Scientist: The target is an ADP-ribosyl cyclase from Eubacteriales: MKVGDYSKMASYFDTSSPVDSAVFWSGNKEGAAVYANSVGGTIMEQTPGGQVFDNWRGLQGMYPEWDMGITPQKPIWTALSSQYAEGASGNVTYAVKEGYANPKSVWKTVEFPILKDLQDDGIVTNITTHVIKE

The starting binder is a nanobody: EVQLVESGGGLVQPGGSLRLSCAASGFSSFAFTKIGWVRRAPGKGEELVAYIVIAFGSTDYADSVKGRFTISADISKNTAYLQMNSLRVEDTAVYYCAKGNFYRPPPFQHWGQGTLVTVSS

Backbone model:
């Protein structure tokens, strides 16, 4: 499947979020979900589209024979992450595991550049960091 | 600030070719945002000719230009291109480069100044 197909495929997944609600994360998905719930926010995996894709990825890992030739999960995950960032507005939060450092993370390479441009356009008003301690 | 600067327009005979360029600056998400070409001809309103999301190779074209026009980009130069082949008189228009977000109206938020393409014998 061509790389362009991943962006079109991602568009079938509803990853929209309300204003002021989008949470991005690195290092601890479960901790980020707990944080998001506590503040009335969401992470991508809690969106309708994110739940479908995240559950499917888990099942594919358990049942490799169920891979119907649907694209490699990493490129589609990157496309979903860019789509989630593009749809964010208002105050957004980056929930990061304490001590996490990865310059090649989806956050650093995909999501933050998009959010920064949205902030320059006035669509995102603030990008806040929340440290997840465990 | 976002800047989009078009170039490459001009006068060309039917059947000819032109390559438009759009030099983008002032933002960091060039690879992940929608970059497109929109044309306006007198009395015809706007037509989205093509767009690209560069990181994913996602492209789409108006039916009127499919097979004749190709959109592409060079991330290292922050530049998008529109290769226009087999040009017809009805392709005459001002061509604008635009930057947008698929998930909020209007679909394009930043526009260039336009470059004129005239196709005539």
């Amino acid at each position: 499947m061509k790389v362009g197909d991943y962006s079109k495929m991602a568009s079938y997944f509803d990853t929209s979020s309300p204003v002021d609600s989008a949470v991005f994360w690195s290092g601890n998905k479960e901790g980020a979900a707990v944080y998001a719930n506590s503040v009335g926010g969401t992470i991508m995996e809690q969106t309708p589209g994110g739940q479908v894709f995240d559950n499917w990825r888990g099942l594919q890992g358990m049942y490799p024979e169920w891979d119907m030739g649907i694209t490699p999960q990493k490129p589609i995950w990157t496309a979903l992450s860019s789509q989630y960032a593009e749809g964010a507005s208002g105050n957004v939060t980056y929930a990061v595991k304490e001590g996490y450092a990865n310059p090649k993370s989806v956050w650093k390479t995909v999501e933050f550049p998009i959010l920064k441009d949205l902030q320059d356009d006035g669509i995102v008003t603030n990008i806040t960091t929340h440290v997840i301690k465990e | 600030e976002v800047q989009l600067v078009e170039s490459g327009g001009g006068l060309v005979q039917p059947g000819g070719s032109l390559r438009l360029s759009c030099a983008a600056s002032g933002f960091s998400s060039f690879a992940f945002t929608k970059i497109g070409w929109v044309r306006r001809a007198p009395g015809k309103g706007e037509e989205l000719v093509a767009y690209i999301v560069i990181a994913f190779g996602s492209t789409d074209y108006a039916d009127s230009v499919k097979g004749r026009f190709t959109i592409s980009a060079d991330i290292s130069k922050n530049t998008a291109y529109l290769q226009m082949n087999s040009l017809r008189v009805e392709d005459t228009a001002v061509y604008y480069c635009a930057k947008g977000n698929f998930y909020r109206p209007p679909p394009f938020q930043h526009w260039g100044q336009g470059t004129l393409v005239t196709v005539s014998s």

Where does it sit?

Colleague: On a mostly helical surface, where target V110, P113 and I114 offer nonpolar contact, and E86, D117 and D121 accept hydrogen bonds. Numbering is sequential along each chain, with no antibody scheme. All structures and outcomes here are computed rather than measured, so real binding may differ.

Scientist: The start is our first reference. In CDR3, binder N101 lies against target E86 and hydrogen-bonds to it. Is binding enhanced by N101→Y?

Colleague: Yes, greatly enhanced in the prediction, and this mutant becomes the reference. Tyrosine contacts target E86, D117 and L118, and hydrogen-bonds to D121 and the backbones of D117 and L118. Its ring probably spans a gap that asparagine cannot.

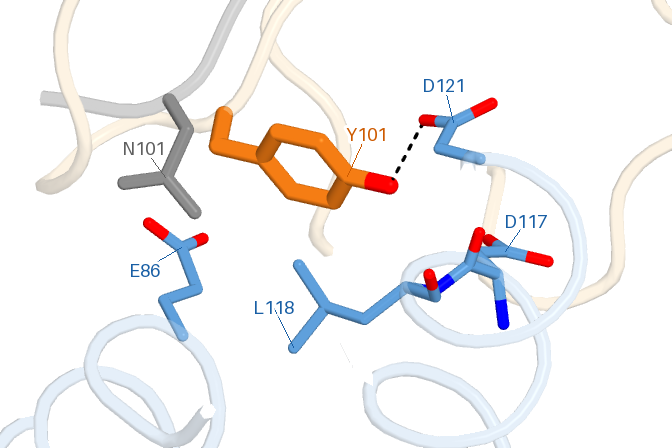
N101→Y with target E86, D117, L118 and D121, showing the old side chain gray, the new orange and the target blue. These views use one predicted model apiece and draw its polar contacts as dashes; the text counts only contacts that most of the models share.

Scientist: Binder F32, in CDR1, rests on target T78, V110 and I114. How would you categorise F32→T with Y101→K, which replaces that tyrosine?

Colleague: Strongly affinity-reducing, by prediction. The mutant cannot be placed reliably, plausibly because two rings that cover nonpolar surface are gone.

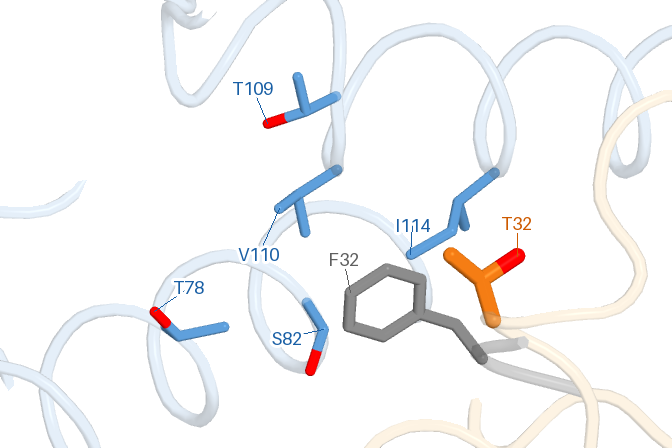
F32→T, overlaid on the reference pose, with target T78, V110 and I114.

Scientist: In CDR2, binder Y51 grazes target K8, while F56 contacts target S7, T78 and A79 and shares a backbone hydrogen bond with G4. Could Y51→E with F56→T alter the interaction?

Colleague: Yes, it likely weakens it greatly. Binder E51 finds no lasting partner, and T56 touches only target V3 and G4, without that bond. Losing the ring at 56 may be the cost, but neither replacement is isolated.

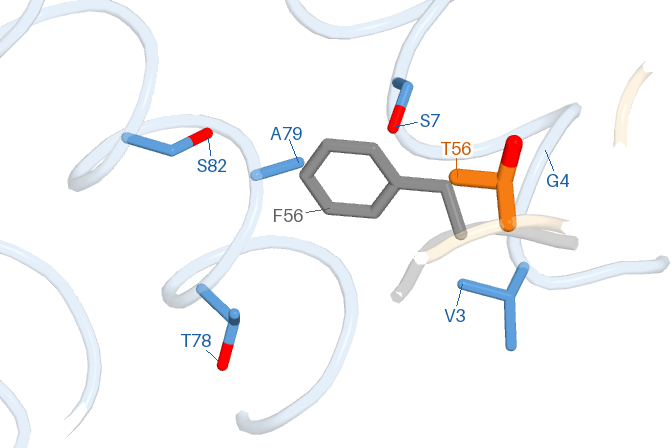
F56→T with target V3, G4, S7, T78 and A79.

Scientist: Binder R104 hydrogen-bonds along the target backbone from E86 to A88 and leans on I123. Would R104→Y, with F56→Y at the ring just discussed, raise or lower binding?

Colleague: Lower it sharply, the model predicts. Binder Y104 keeps only target I123, while Y56 loses target T78 and hydrogen-bonds to S82. The missing bonds at 104 or the added polarity at 56 could explain it.

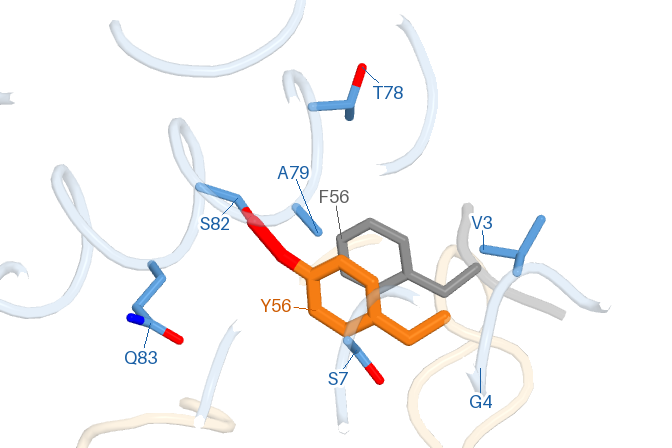
F56→Y with target G4, S7, T78, A79 and S82.

Scientist: Back to the binder rings on target I114 and L118: how would F32→L with Y101→V change the interaction?

Colleague: It is expected to weaken it severely, and no dependable pose emerges. Both residues stay hydrophobic, suggesting that size, shape or the tyrosine hydroxyl also matters.

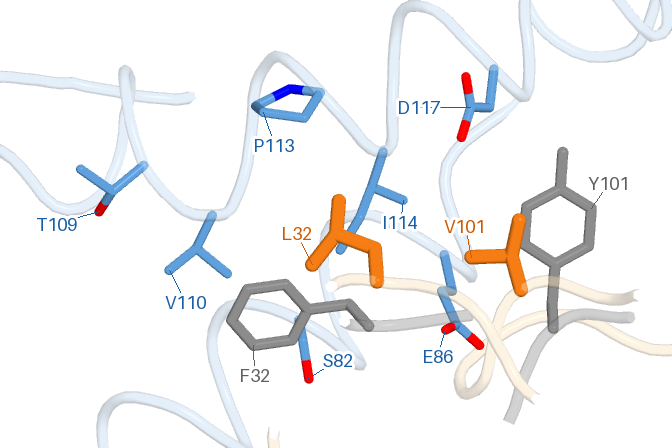
F32→L and Y101→V, overlaid on the reference pose, with target E86, V110, I114 and D117.

Scientist: Binder S58 hydrogen-bonds to target S7. Binder F102 touches that serine too, and its backbone bonds to target E86. Would S58→L with F102→Y be preferred over the reference?

Colleague: Yes, it is predicted to bind better and becomes the reference. Binder L58 only brushes target S7 and K8, and Y102 keeps the old contacts. Binder F32 gains target S82, and F56 trades target T78 for V3. Neighbouring rings may settle better, but the contacts offer no clear explanation.

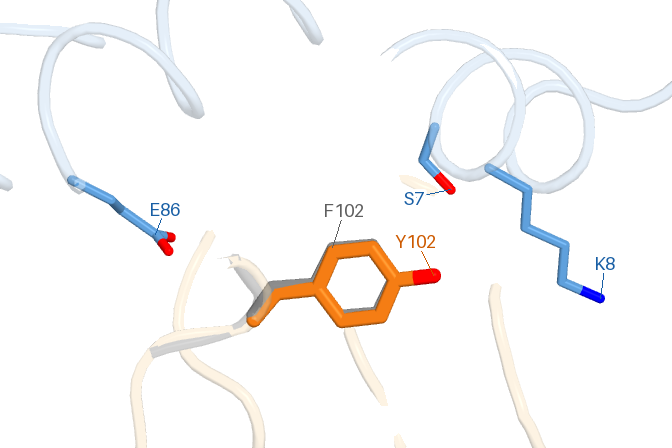
F102→Y with target S7, K8 and E86.

Scientist: Binder S28 meets target P113 and D117. Binder Y103 contacts target A10, Q83 and E86 and hydrogen-bonds to the S7 backbone. Is binding enhanced by S28→L with Y103→N?

Colleague: No, predicted binding is diminished. Binder L28 adds contact with target K116, but N103 retains only its backbone bond to target E86. Asparagine is probably too short to bridge this surface.

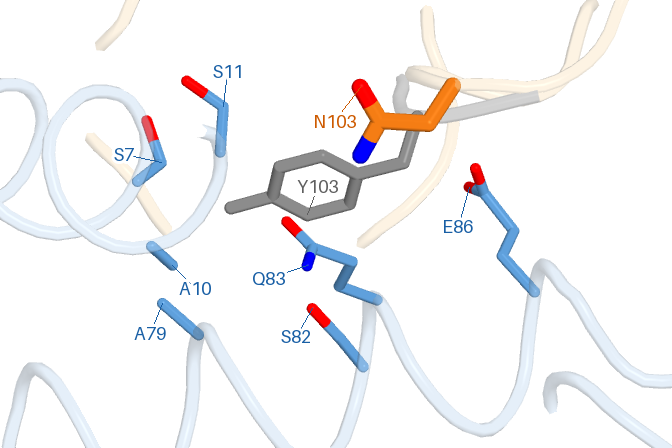
Y103→N with target S7, A10, Q83 and E86.

Scientist: Binder S29 nestles against target P113 and I114 and hydrogen-bonds to D117, while R104 still holds the target backbone at E86 and A88. How would you categorise S29→R with R104→Q?

Colleague: Strongly affinity-reducing in the model, with no trustworthy placement. Arginine may crowd the serine's space, and glutamine may fall short of that backbone.

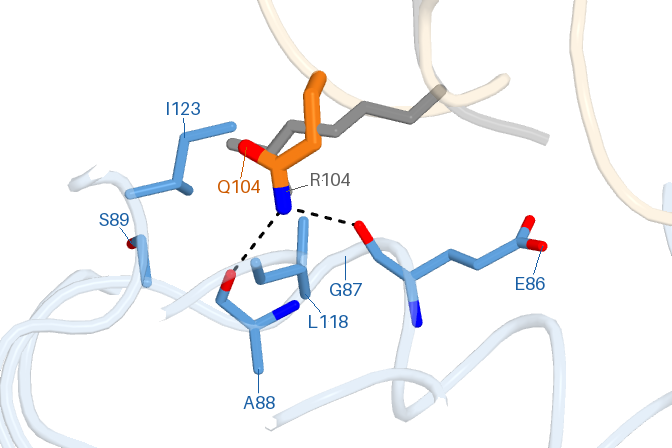
R104→Q with target E86, A88 and I123.

Scientist: Binder S28 sits on target P113, and L58 skims target S7 and K8. Could S28→T with L58→S shift the interaction?

Colleague: Yes, it is expected to weaken it. Binder T28 adds hydrogen bonds to target P113 and D117, yet S58 makes little contact, F32 loses target S82, and F56 swaps target V3 back for T78. Undoing the earlier packing shift may outweigh the extra bonds.

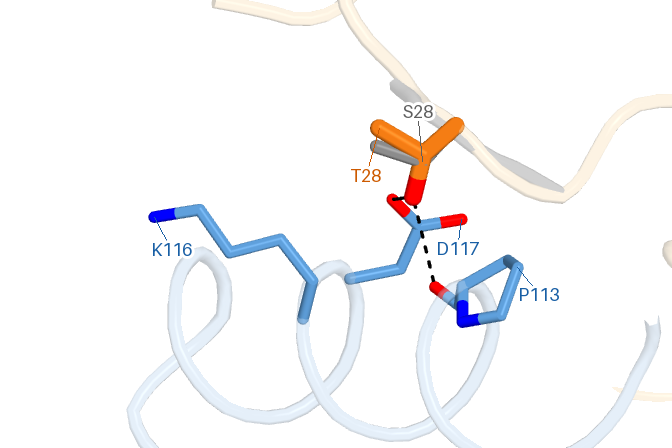
S28→T with target P113, K116 and D117.

Scientist: Binder I54 has no consistent target contact. Would I54→P raise or lower binding?

Colleague: Neither; predicted binding is about the same, so the reference stays. Proline also stays clear of the target. Elsewhere, binder K99 gains a salt bridge to target D121 while Y102 loses packing on target S7, among other shifts that may cancel.

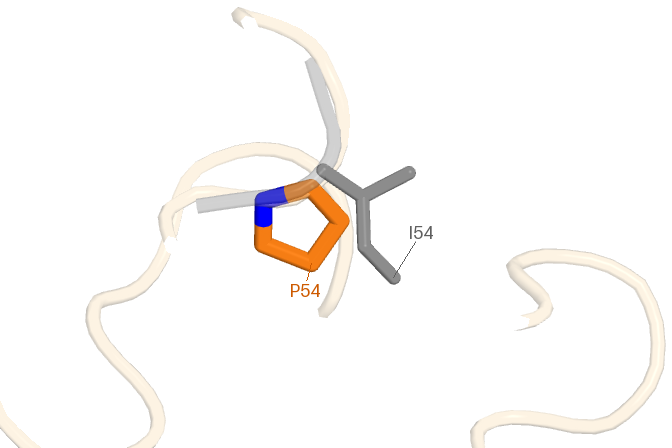
I54→P, with no target residue close enough to draw.

Scientist: Binder L58 lightly touches target S7 and K8, and Y101 bonds to target D117, L118 and D121. How would L58→N with Y101→W change the interaction?

Colleague: It would weaken it, according to the prediction. Binder N58 touches target G4 and hydrogen-bonds to S7. Binder W101 adds target I114 and keeps the D121 bond, but loses both bonds to the target backbone. Extra ring surface may not compensate for tyrosine's hydroxyl.

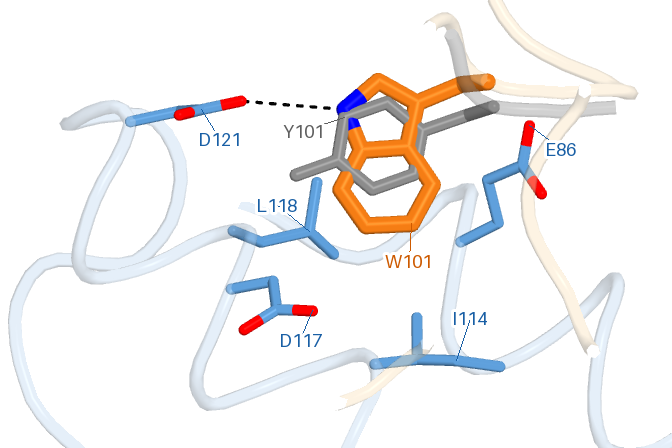
Y101→W with target E86, I114, D117, L118 and D121.

Scientist: Binder F32 covers target T78, S82, V110 and I114, and Y103 spans target S7, A10, Q83 and E86. Would F32→Y with Y103→M be preferred?

Colleague: No, the reference is predicted to bind better. Binder Y32 keeps the same partners, whereas M103 has only target S11 and its backbone bond to E86. That points tentatively to the lost ring at 103.

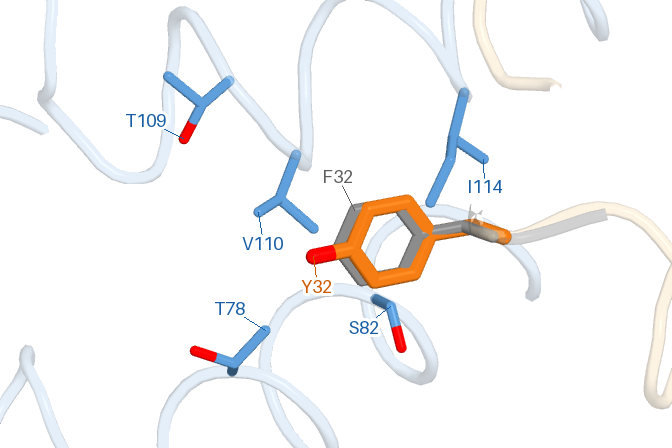
F32→Y with target T78, S82, V110 and I114.

Scientist: Take binder F32 on that same patch and Y101 against target E86, D117 and L118. Is binding enhanced by F32→H with Y101→N?

Colleague: No, modelled binding is greatly diminished, and the pose is uncertain. This reverses the favorable first replacement, and polar histidine may suit target V110 and I114 poorly.

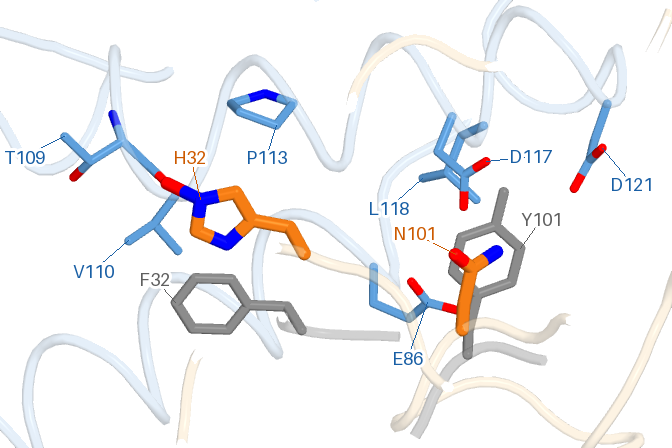
F32→H and Y101→N with target E86, V110, D117, L118 and D121.

Scientist: Binder T33 lacks a stable target partner, while R104 engages target E86, A88 and I123. How would you categorise T33→S with R104→W?

Colleague: Affinity-enhancing, by prediction, and it becomes the reference. Binder S33 stays off the target. Binder W104 loses target A88 but still bonds to the E86 backbone and covers both L118 and I123. Tryptophan plausibly combines hydrogen bonding with broad packing, which tyrosine here does not, though S33 may contribute.

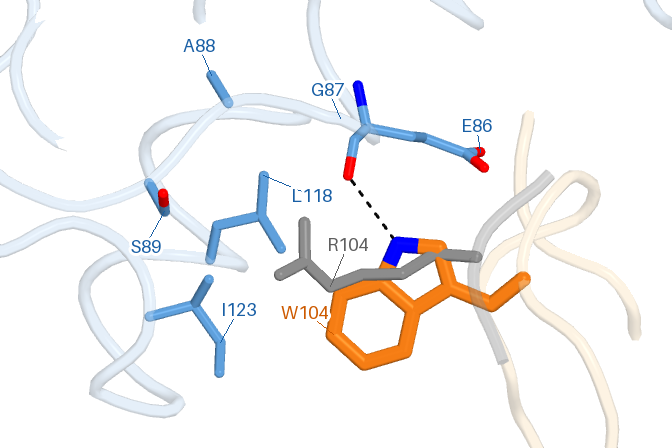
R104→W with target E86, A88, L118 and I123.

Scientist: Binder Y102 now both packs against and hydrogen-bonds to target S7, with its backbone bonded to E86. Could Y102→D affect the interaction?

Colleague: Yes, the model expects it to weaken drastically, and finds no convincing pose. Aspartate removes the ring and probably brings a repelling charge near target E86.

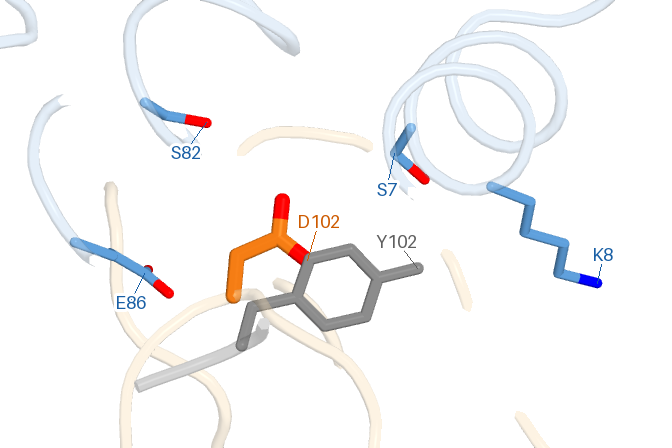
Y102→D, overlaid on the reference pose, with target S7, K8, S82 and E86.

Scientist: Binder S29 still sits against target P113 and I114, bonded to D117, and binder H110 hydrogen-bonds to target D121. Would S29→L with H110→Y raise or lower binding?

Colleague: Lower it steeply, in the prediction. Without a reliable pose, the inference is only that bulkier residues disrupt bonds to those two aspartates.

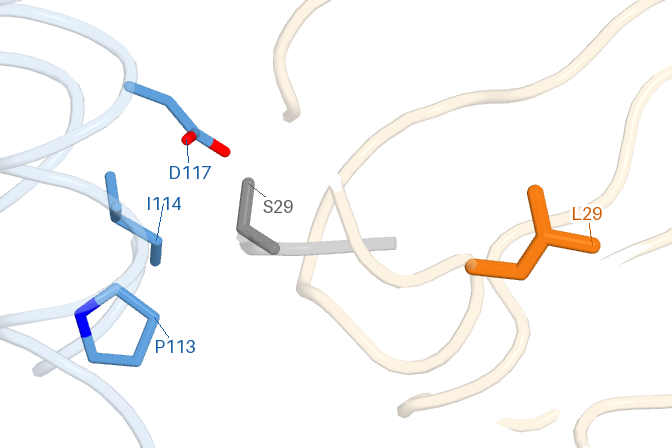
S29→L, overlaid on the reference pose, with target P113, I114 and D117.

Scientist: Which design comes out best?

Colleague: The one carrying T33→S, S58→L, N101→Y, F102→Y and R104→W, predicted to bind far better than the start, with a confidently modelled interface: EVQLVESGGGLVQPGGSLRLSCAASGFSSFAFSKIGWVRRAPGKGEELVAYIVIAFGLTDYADSVKGRFTISADISKNTAYLQMNSLRVEDTAVYYCAKGYYYWPPPFQHWGQGTLVTVSS

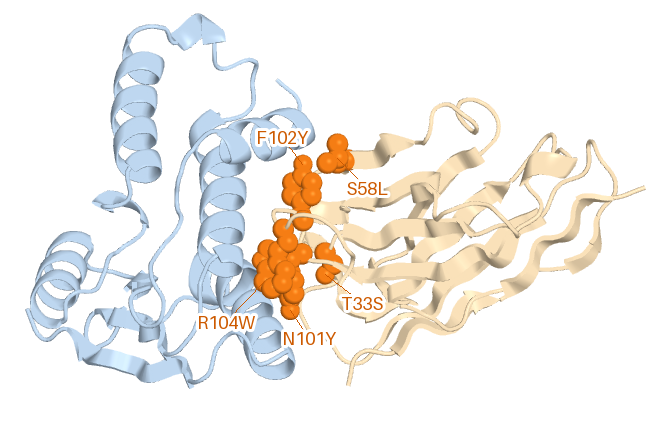
The final complex, with the target pale blue, the binder pale orange and side chains that differ from the start as orange spheres.

Scientist: What does this target want from a binder?

Colleague: The predictions favor CDR3 aromatics that also donate hydrogen bonds. Binder Y101 has the clearest support, reaching target D117, L118 and D121. Binder Y102 and Y103 link target S7 to E86, and W104 covers target L118 and I123. Elsewhere they favor phenylalanine at binder 32 against target V110 and I114, phenylalanine at 56 against target V3 and A79, and perhaps leucine at 58. Small binder S29 and polar H110 serve target D117 and D121.

They disfavor aspartate at binder 102, smaller replacements for the interface rings, and bulk at 29. Most replacements come in pairs, so the preferences at individual positions beyond 101 and 102 are less certain.